# Editing a nanobody against a bacterial single-stranded DNA-binding protein

A loop arginine stands out at this site, a long, positively charged side chain beside a stretch of aromatic residues. It belongs to the target, single-stranded DNA-binding protein from Pseudomonadota, and the binder is a 116-residue nanobody. The structures here are computed, so every effect on binding is a prediction and not a measurement.

Target sequence: MSNDFRGEGNLGAQPTLKKVLVDGEPHSVAELRIFFDRFKSDGQGGYVPNGGFWLTGSIWDQRAEACVEHLQRGARVHAIGELVQETWIDRETGDERSEFKLNLDAVYPSLVKIEAVRFKPKREAPPAAGA

Starting nanobody: EVKLVESGGGLVQPGGSLRLSCAASGSISSFYGMGWYRQTPGKQRDLVADIFVYDGPYYGDSVKGRFTISRDNTKNTVYLQMNSLKPEDTAVYYCYGEVSPGNDYWGQGTQVTVSS

This is the structural model for those sequences.
């Protein structure tokens, strides 16, 4: 069983990328700070803001590099992953602290916030082998 | 129906100041975010400054420290105080408003010209 999370929100800052070693192997990880908004009806067919919450998410490897390359502050994304709680002892106060974070499986930009999309070139079929 | 109306543009000498205003009208009582973009002929619109519920004031690098954005939520109005103006600030300035995701509005633009 996992604590699956799916939400839509805006990036509060440019995604950050760092390289780390895991079992001696280099990996990329990106950190995304996302505000997951809520809206309520205004009674007239529209919607107005109704709070929200921040979560920080981590995403790995090729997905991490794509996030940093293609996303920026203010980008609207759909985030899918696992909600986890990190707990630690505050070094200055000795108090137990906790924070919810996301282990992200995927991040997709919202189409309604995109002006243009350019896909990578379609792969050509390999040339017929000289067999 | 939402309308954004800019005012306060004009001609000013280098080093001078202008204050832009953008008032929202219509049935909408609040905005998720509001801000300012600018465009020079032959170029794309550039973000100058904005304020969203998820972020404090944000400024483009070229205006940081010289421009100040502020918002009056009781009037659905956003302001841009432009100080220490330079010739490269010459552009049409557009008010931008987002009521909710995917529900964006643009003003008609107001010309700002900085020249001797």
């Amino acid at each position: 069983m996992s604590n699956d999370f799916r939400g839509e929100g805006n990036l509060g800052a440019q995604p950050t990328l760092k390289k780390v070693l895991v079992d001696g192997e280099p990996h990329s990880v990106a950190e995304l700070r996302i505000f997951f908004d809520r809206f309520k009806s205004d009674g007239q067919g529209g919607y107005v803001p109704n709070g929200g919450f921040w979560l920080t998410g981590s995403i790995w490897d090729q997905r991490a590099e794509a996030c940093v390359e293609h996303l920026q502050r203010g980008a609207r994304v759909h985030a899918i992953g696992e909600l986890v709680q990190e707990t630690w002892i505050d070094r200055e106060t000795g108090d137990e602290r906790s924070e919810f974070k996301l282990n992200l499986d995927a991040v997709y930009p919202s189409l309604v916030k995109i002006e243009a999309v350019r896909f990578k070139p379609k792969r050509e079929a390999p040339p017929a082998a000289g067999a | 129906e939402v309308k954004l109306v800019e005012s306060g543009g004009g001609l000013v000498q280098p080093g001078g100041s202008l204050r832009l205003s953008c008032a929202a009208s219509g049935s909408i009582s609040s905005f998720y975010g509001m801000g300012w973009y600018r465009q020079t002929p032959g170029k794309q619109r550039d973000l100058v400054a904005d304020i969203f519920v998820y972020d404090g004031p944000y400024y483009g690098d070229s205006v940081k420290g010289r421009f100040t954005i502020s918002r009056d939520n009781t009037k659905n109005t956003v302001y841009l105080q432009m100080n220490s103006l330079k010739p490269e600030d010459t552009a049409v300035y557009y008010c931008y408003g987002e009521v909710s995701p995917g529900n964006d509005y643009w003003g008609q633009g107001t010309q700002v010209t900085v020249s001797s």

Residues are numbered sequentially along each chain, without an antibody numbering scheme. Every edit is to the nanobody, and each trial is compared with the parent sequence, the best design up to that point.

## Trial 1: Y54→E and Y58→V

In CDR2, Y54 lies against target N10, F35, W54 and G74, while Y58 rests on the loop arginine, R73. The design is predicted to bind worse and is set aside. It has no reliable pose from which to read new contacts. Removing two aromatic rings probably costs packing, though their separate effects are unknown.

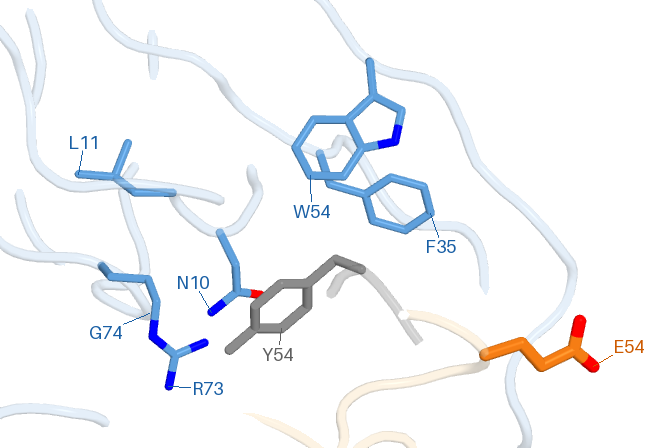
Y54→E overlaid on the parent's pose near target N10, F35, W54 and G74, with the old side chain gray, the new one orange and target residues blue. Each close-up shows one of several predicted models, with close polar atoms joined by dashes; the text goes by what most predictions agree on, which may be fewer bonds.

## Trial 2: S27→G and D50→S

S27 in CDR1 has no lasting contact with the target, whereas D50 in CDR2 forms a salt bridge with target R73. The pair is predicted to be harmful and is dropped. The model cannot place this variant with confidence. Loss of the charge pair is a plausible cause, but glycine may also loosen CDR1.

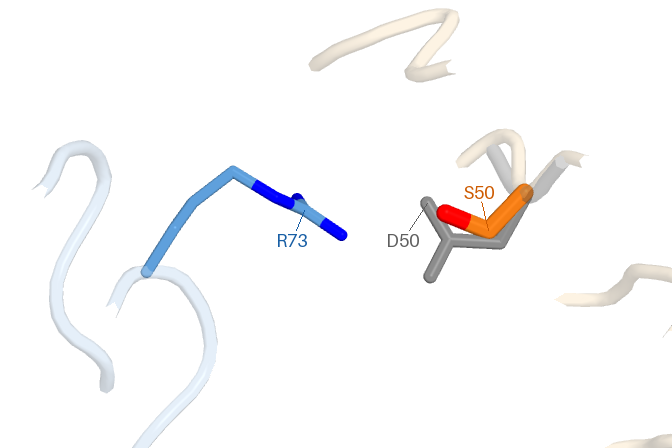
D50→S overlaid on the parent's pose beside target R73.

## Trial 3: G33→L

G33 in CDR1 makes no steady contact with the target. Leucine is predicted to be harmless here, with no clear gain, so the parent sequence stays. L33 does not engage the target either. Nearby, binder F52 takes over from Y54 against target W54, and Y54 gains packing and a backbone hydrogen bond with target G51. These shifts may roughly cancel.

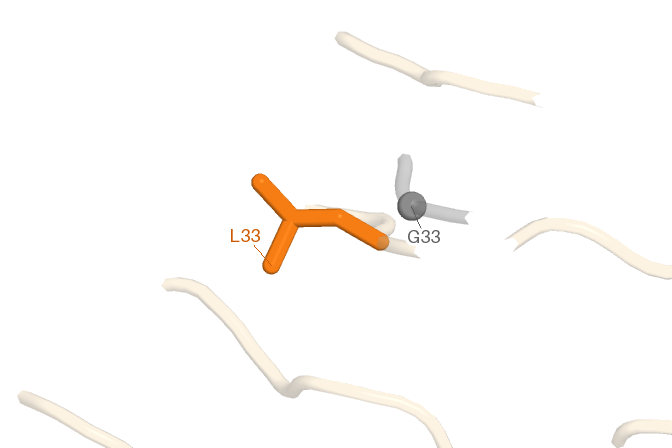
G33→L, with no target residue close enough to draw.

## Trial 4: D55→S

D55 in CDR2 also forms a salt bridge with target R73. With serine, the modelled interface improves, and the edit is carried forward. S55 hydrogen-bonds to the same arginine. Binder Y32 now packs against target N10 and binder V53 against target F35, while Y54 leaves target W54. Since D50 already pairs with R73, a small neutral partner may suit this spot better than another carboxylate, which is costly to strip of water.

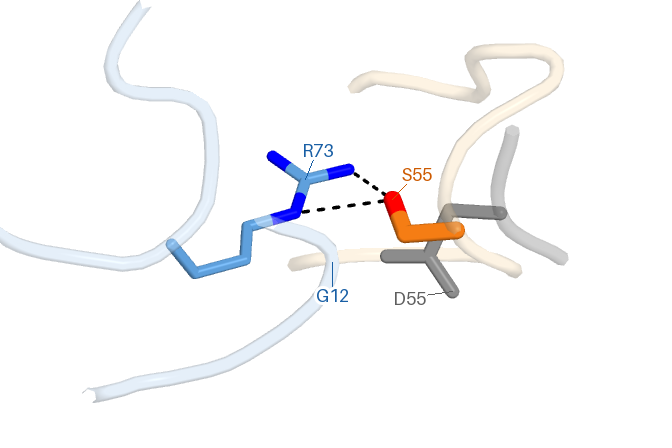
D55→S beside target G12 and R73.

## Trial 5: F31→Y and S55→D

F31 in CDR1 only grazes target P49, and S55 hydrogen-bonds to target R73. This variant is predicted to bind more weakly and is not kept. Y31 finds no steady partner, while D55 restores the salt bridge and binder Y54 returns to target W54. The result agrees with a preference for serine at 55, although Y31 may contribute.

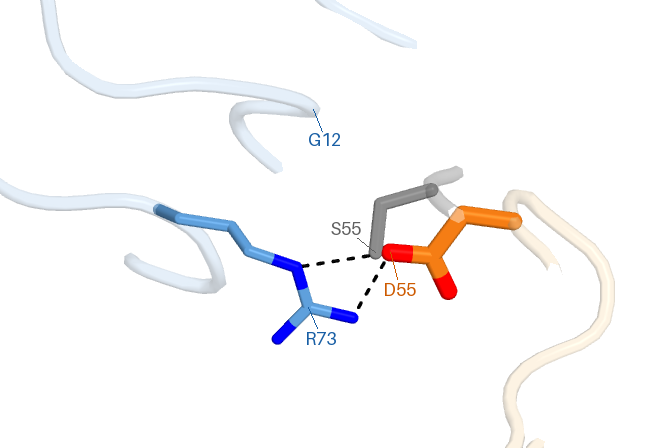
S55→D beside target G12 and R73.

## Trial 6: S55→F and P101→S

S55 hydrogen-bonds to target R73, and P101 in CDR3 sits against target F39 and R76. The design is predicted to bind far worse, leaving the parent sequence in place. No dependable pose emerges. Phenylalanine cannot make the serine's hydrogen bond and may crowd the arginine, while losing proline could cost both packing and loop rigidity.

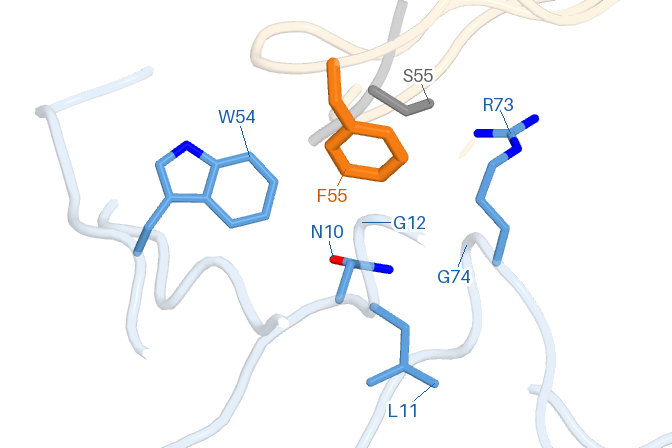
S55→F near target N10, G12, W54, R73 and G74.

## Trial 7: I28→T and S30→V

In CDR1, I28 has no steady target contact and S30 just brushes target V48 and P49. Together the edits are predicted to be helpful, and both join the parent sequence. T28 hydrogen-bonds to target D42, V30 packs against V48 and P49, and binder S29 gains a hydrogen bond to the backbone of target Y47. A hydroxyl facing a carboxylate and a valine facing nonpolar residues are both sensible matches, but neither can be credited alone.

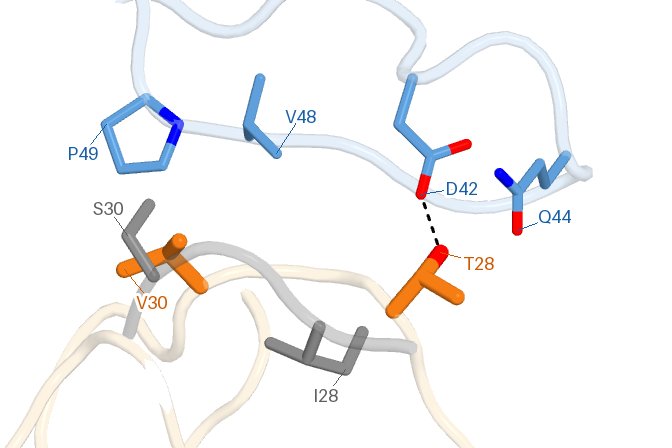
I28→T and S30→V with target D42, Q44, V48 and P49.

## Trial 8: Y58→T

Y58 rests against target R73. With threonine, the modelled interface deteriorates, so tyrosine stays. T58 still touches the arginine and even adds a hydrogen bond to it. That bond apparently does not make up for a broad aromatic face, which can offer arginine a cation–π interaction.

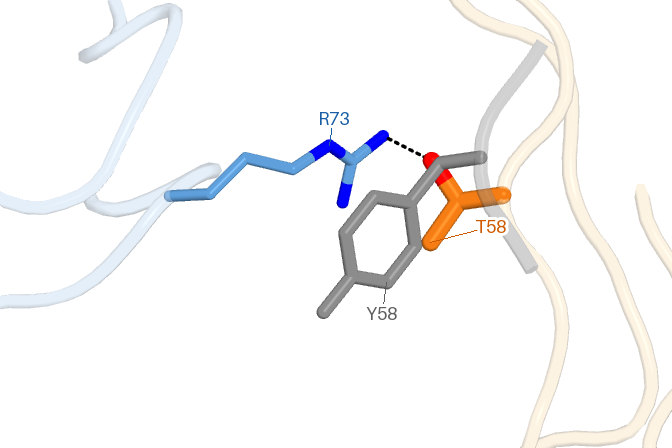
Y58→T beside target R73.

## Trial 9: Y54→E

Y54 now packs against target N10, F35 and G74. Glutamate is predicted to bind far more weakly and is rejected. The variant has no trustworthy pose. This time the edit stands alone, and it suggests that a charged side chain is a poor substitute for a ring on this uncharged, partly aromatic patch.

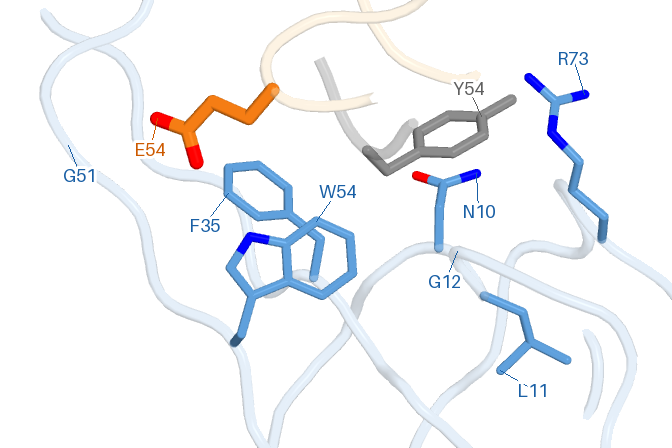
Y54→E overlaid on the parent's pose near target N10, F35, G51, W54 and R73.

## Trial 10: S55→D and G56→Q

S55 hydrogen-bonds to target R73, which the adjacent G56 barely reaches. The pair is predicted to be very harmful and is discarded. The binder's placement becomes uncertain. Aspartate at 55 has allowed a defined pose in earlier designs, so losing a flexible glycine in the CDR2 turn may add to the damage, but G56→Q is not tested alone.

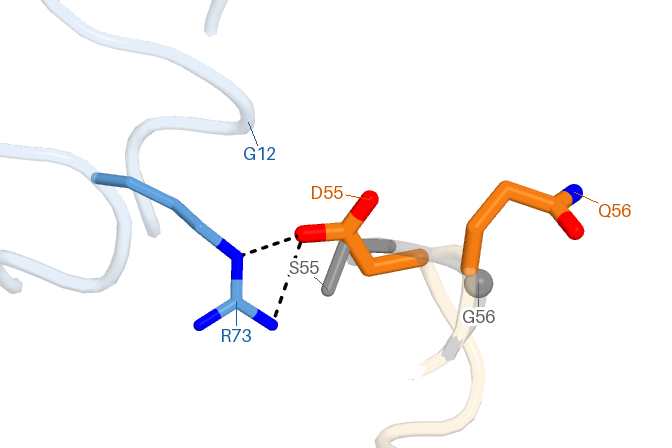
S55→D and G56→Q near target G12 and R73.

## Trial 11: V53→L and Y54→R

V53 packs against target F35, and Y54 against target N10, F35 and G74. Binding is predicted to be much worse, and neither edit is kept. Again the model settles on no convincing pose. As with glutamate, a charge in place of the ring may be the trouble, although the longer leucine could also fit poorly.

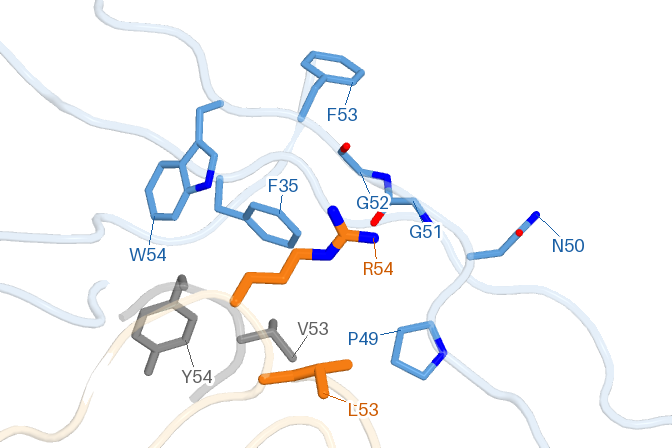
V53→L and Y54→R overlaid on the parent's pose near target F35, P49, G51 and W54.

## Trial 12: G33→L

G33 still has no steady target contact, but the parent sequence now carries T28, V30 and S55. In this setting leucine is predicted to bind far worse, so glycine remains. There is no reliable pose, and the contacts do not explain the difference from trial 3. An edit tolerated in one background evidently needs retesting in another.

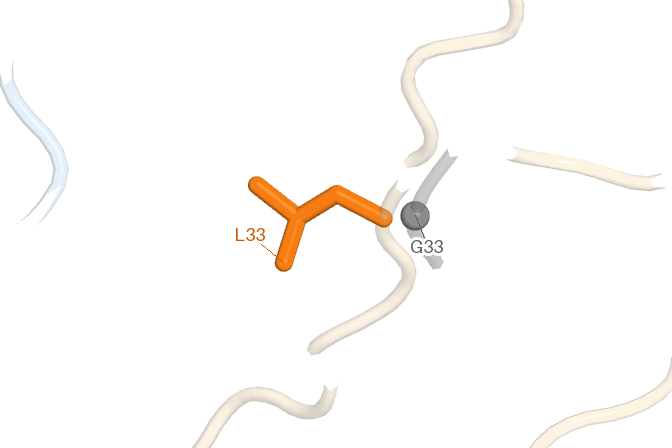
G33→L, with no target residue within drawing range.

## Trial 13: S100→F and N103→D

In CDR3, S100 touches target F39, and N103 has no steady partner. The variant is predicted to bind more tightly and becomes the parent sequence. F100 packs against both F39 and Y47 of the target, and binder Y32 gains contact with target F35. D103 makes no lasting contact. The added aromatic packing is the more visible explanation, but the new negative charge could help at a distance on a site with several basic residues.

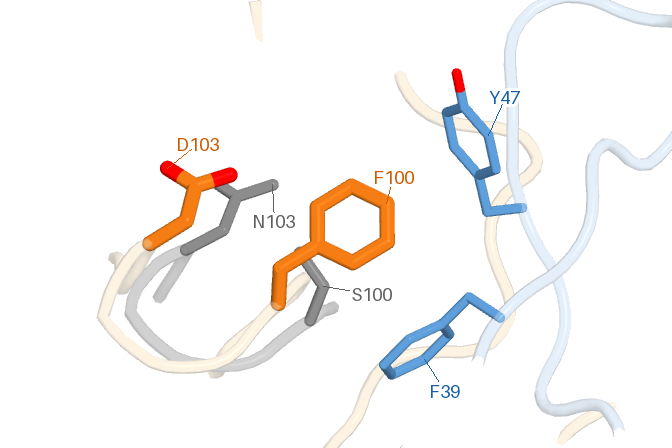
S100→F and N103→D, with target F39 and Y47.

## Trial 14: Y32→R and D50→G

Y32 in CDR1 hydrogen-bonds to target N10 and packs against N10, F35, D37 and F39, while D50 pairs with target R73. The modelled interface deteriorates sharply, and the edits are dropped. No pose can be assigned with confidence. The variant gives up a well-embedded ring and a salt bridge at once, and either loss could be responsible.

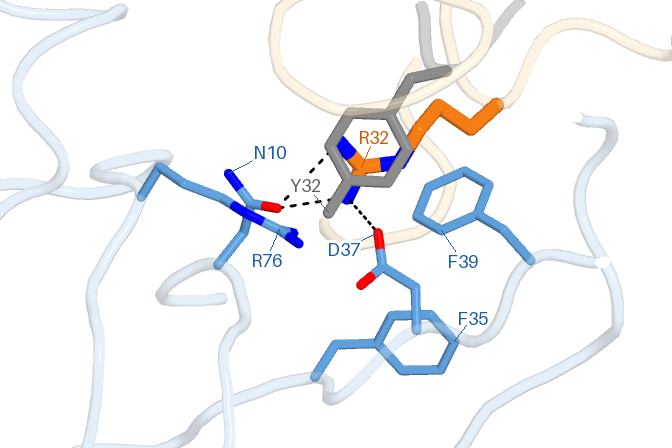
Y32→R among target N10, F35, D37, F39 and R76.

## Trial 15: D50→T

D50 holds its salt bridge with target R73. Threonine is predicted to bind far more weakly, so aspartate is retained. T50 has no steady target contact. Binder Y32 gains a hydrogen bond to target R76 but leaves F35, and binder Y96 loses its hydrogen bond to target K113. This lone edit suggests that the charge pair helps seat the wider interface, consistent with the trials containing serine or glycine at 50.

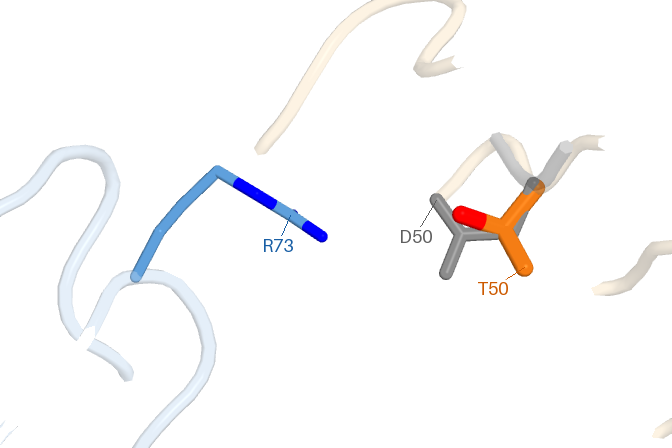
D50→T beside target R73.

## Trial 16: Y96→F and G102→L

In CDR3, Y96 hydrogen-bonds to target K113, which G102 only skims. The combination is predicted to be strongly harmful and is not adopted. F96, lacking the hydroxyl, loses its contact. L102 packs against target R76, V112 and K113, and binder Y32 gains a hydrogen bond to R76. However, binder T28 loses its hydrogen bonds to target D42 and the G46 backbone, and V30 loses its backbone bond to target Y47. The edits may shift the whole binder, trading CDR1's hold for packing at CDR3.

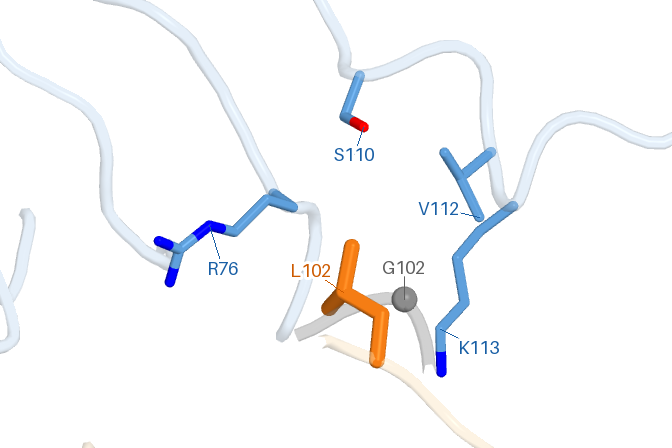
G102→L near target R76, S110, V112 and K113.

## The final design

The best design comes from trial 13 and carries I28→T, S30→V, D55→S, S100→F and N103→D. It is predicted to bind far better than the starting nanobody, with moderate confidence in the modelled interface.

Final nanobody: EVKLVESGGGLVQPGGSLRLSCAASGSTSVFYGMGWYRQTPGKQRDLVADIFVYSGPYYGDSVKGRFTISRDNTKNTVYLQMNSLKPEDTAVYYCYGEVFPGDDYWGQGTQVTVSS

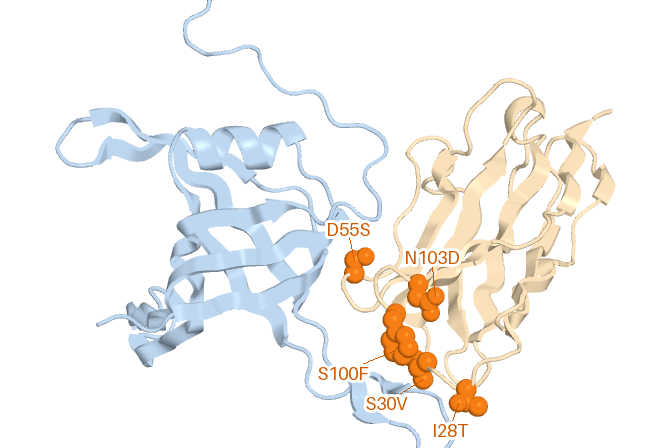
The final complex, with the target pale blue, the binder pale orange and side chains that differ from the start as orange spheres.

## What the predictions favor on this target

Around target R73, the predictions favor a carboxylate at binder position 50, a small neutral hydrogen-bonding residue at 55 and an aromatic ring at 58. Single edits support each choice.

Along the target's aromatic surface they favor rings: binder Y54 against N10, F35, W54 and G74, Y32 between N10, F35, D37 and F39, and F100 against F39 and Y47. Binder V53 and P101 add compact nonpolar packing. Of these positions, only 54 is tested alone.

Along the target stretch from D42 to P49, the favored pairing is a hydroxyl at binder 28 and a small hydrophobic side chain at 30, supported by hydrogen bonds to the target backbone. Target K113 has polar and acidic partners in binder Y96, E98 and D104, although those two acids are never varied.

The predictions argue against a charge at binder 54, a neutral residue at 50 and aspartate at 55. They also counsel caution in enlarging the glycines at 33, 56 and 102, the last two on the evidence of paired edits only. A new hydrogen bond, salt bridge or packing contact is best judged by what the rest of the modelled interface gives up for it.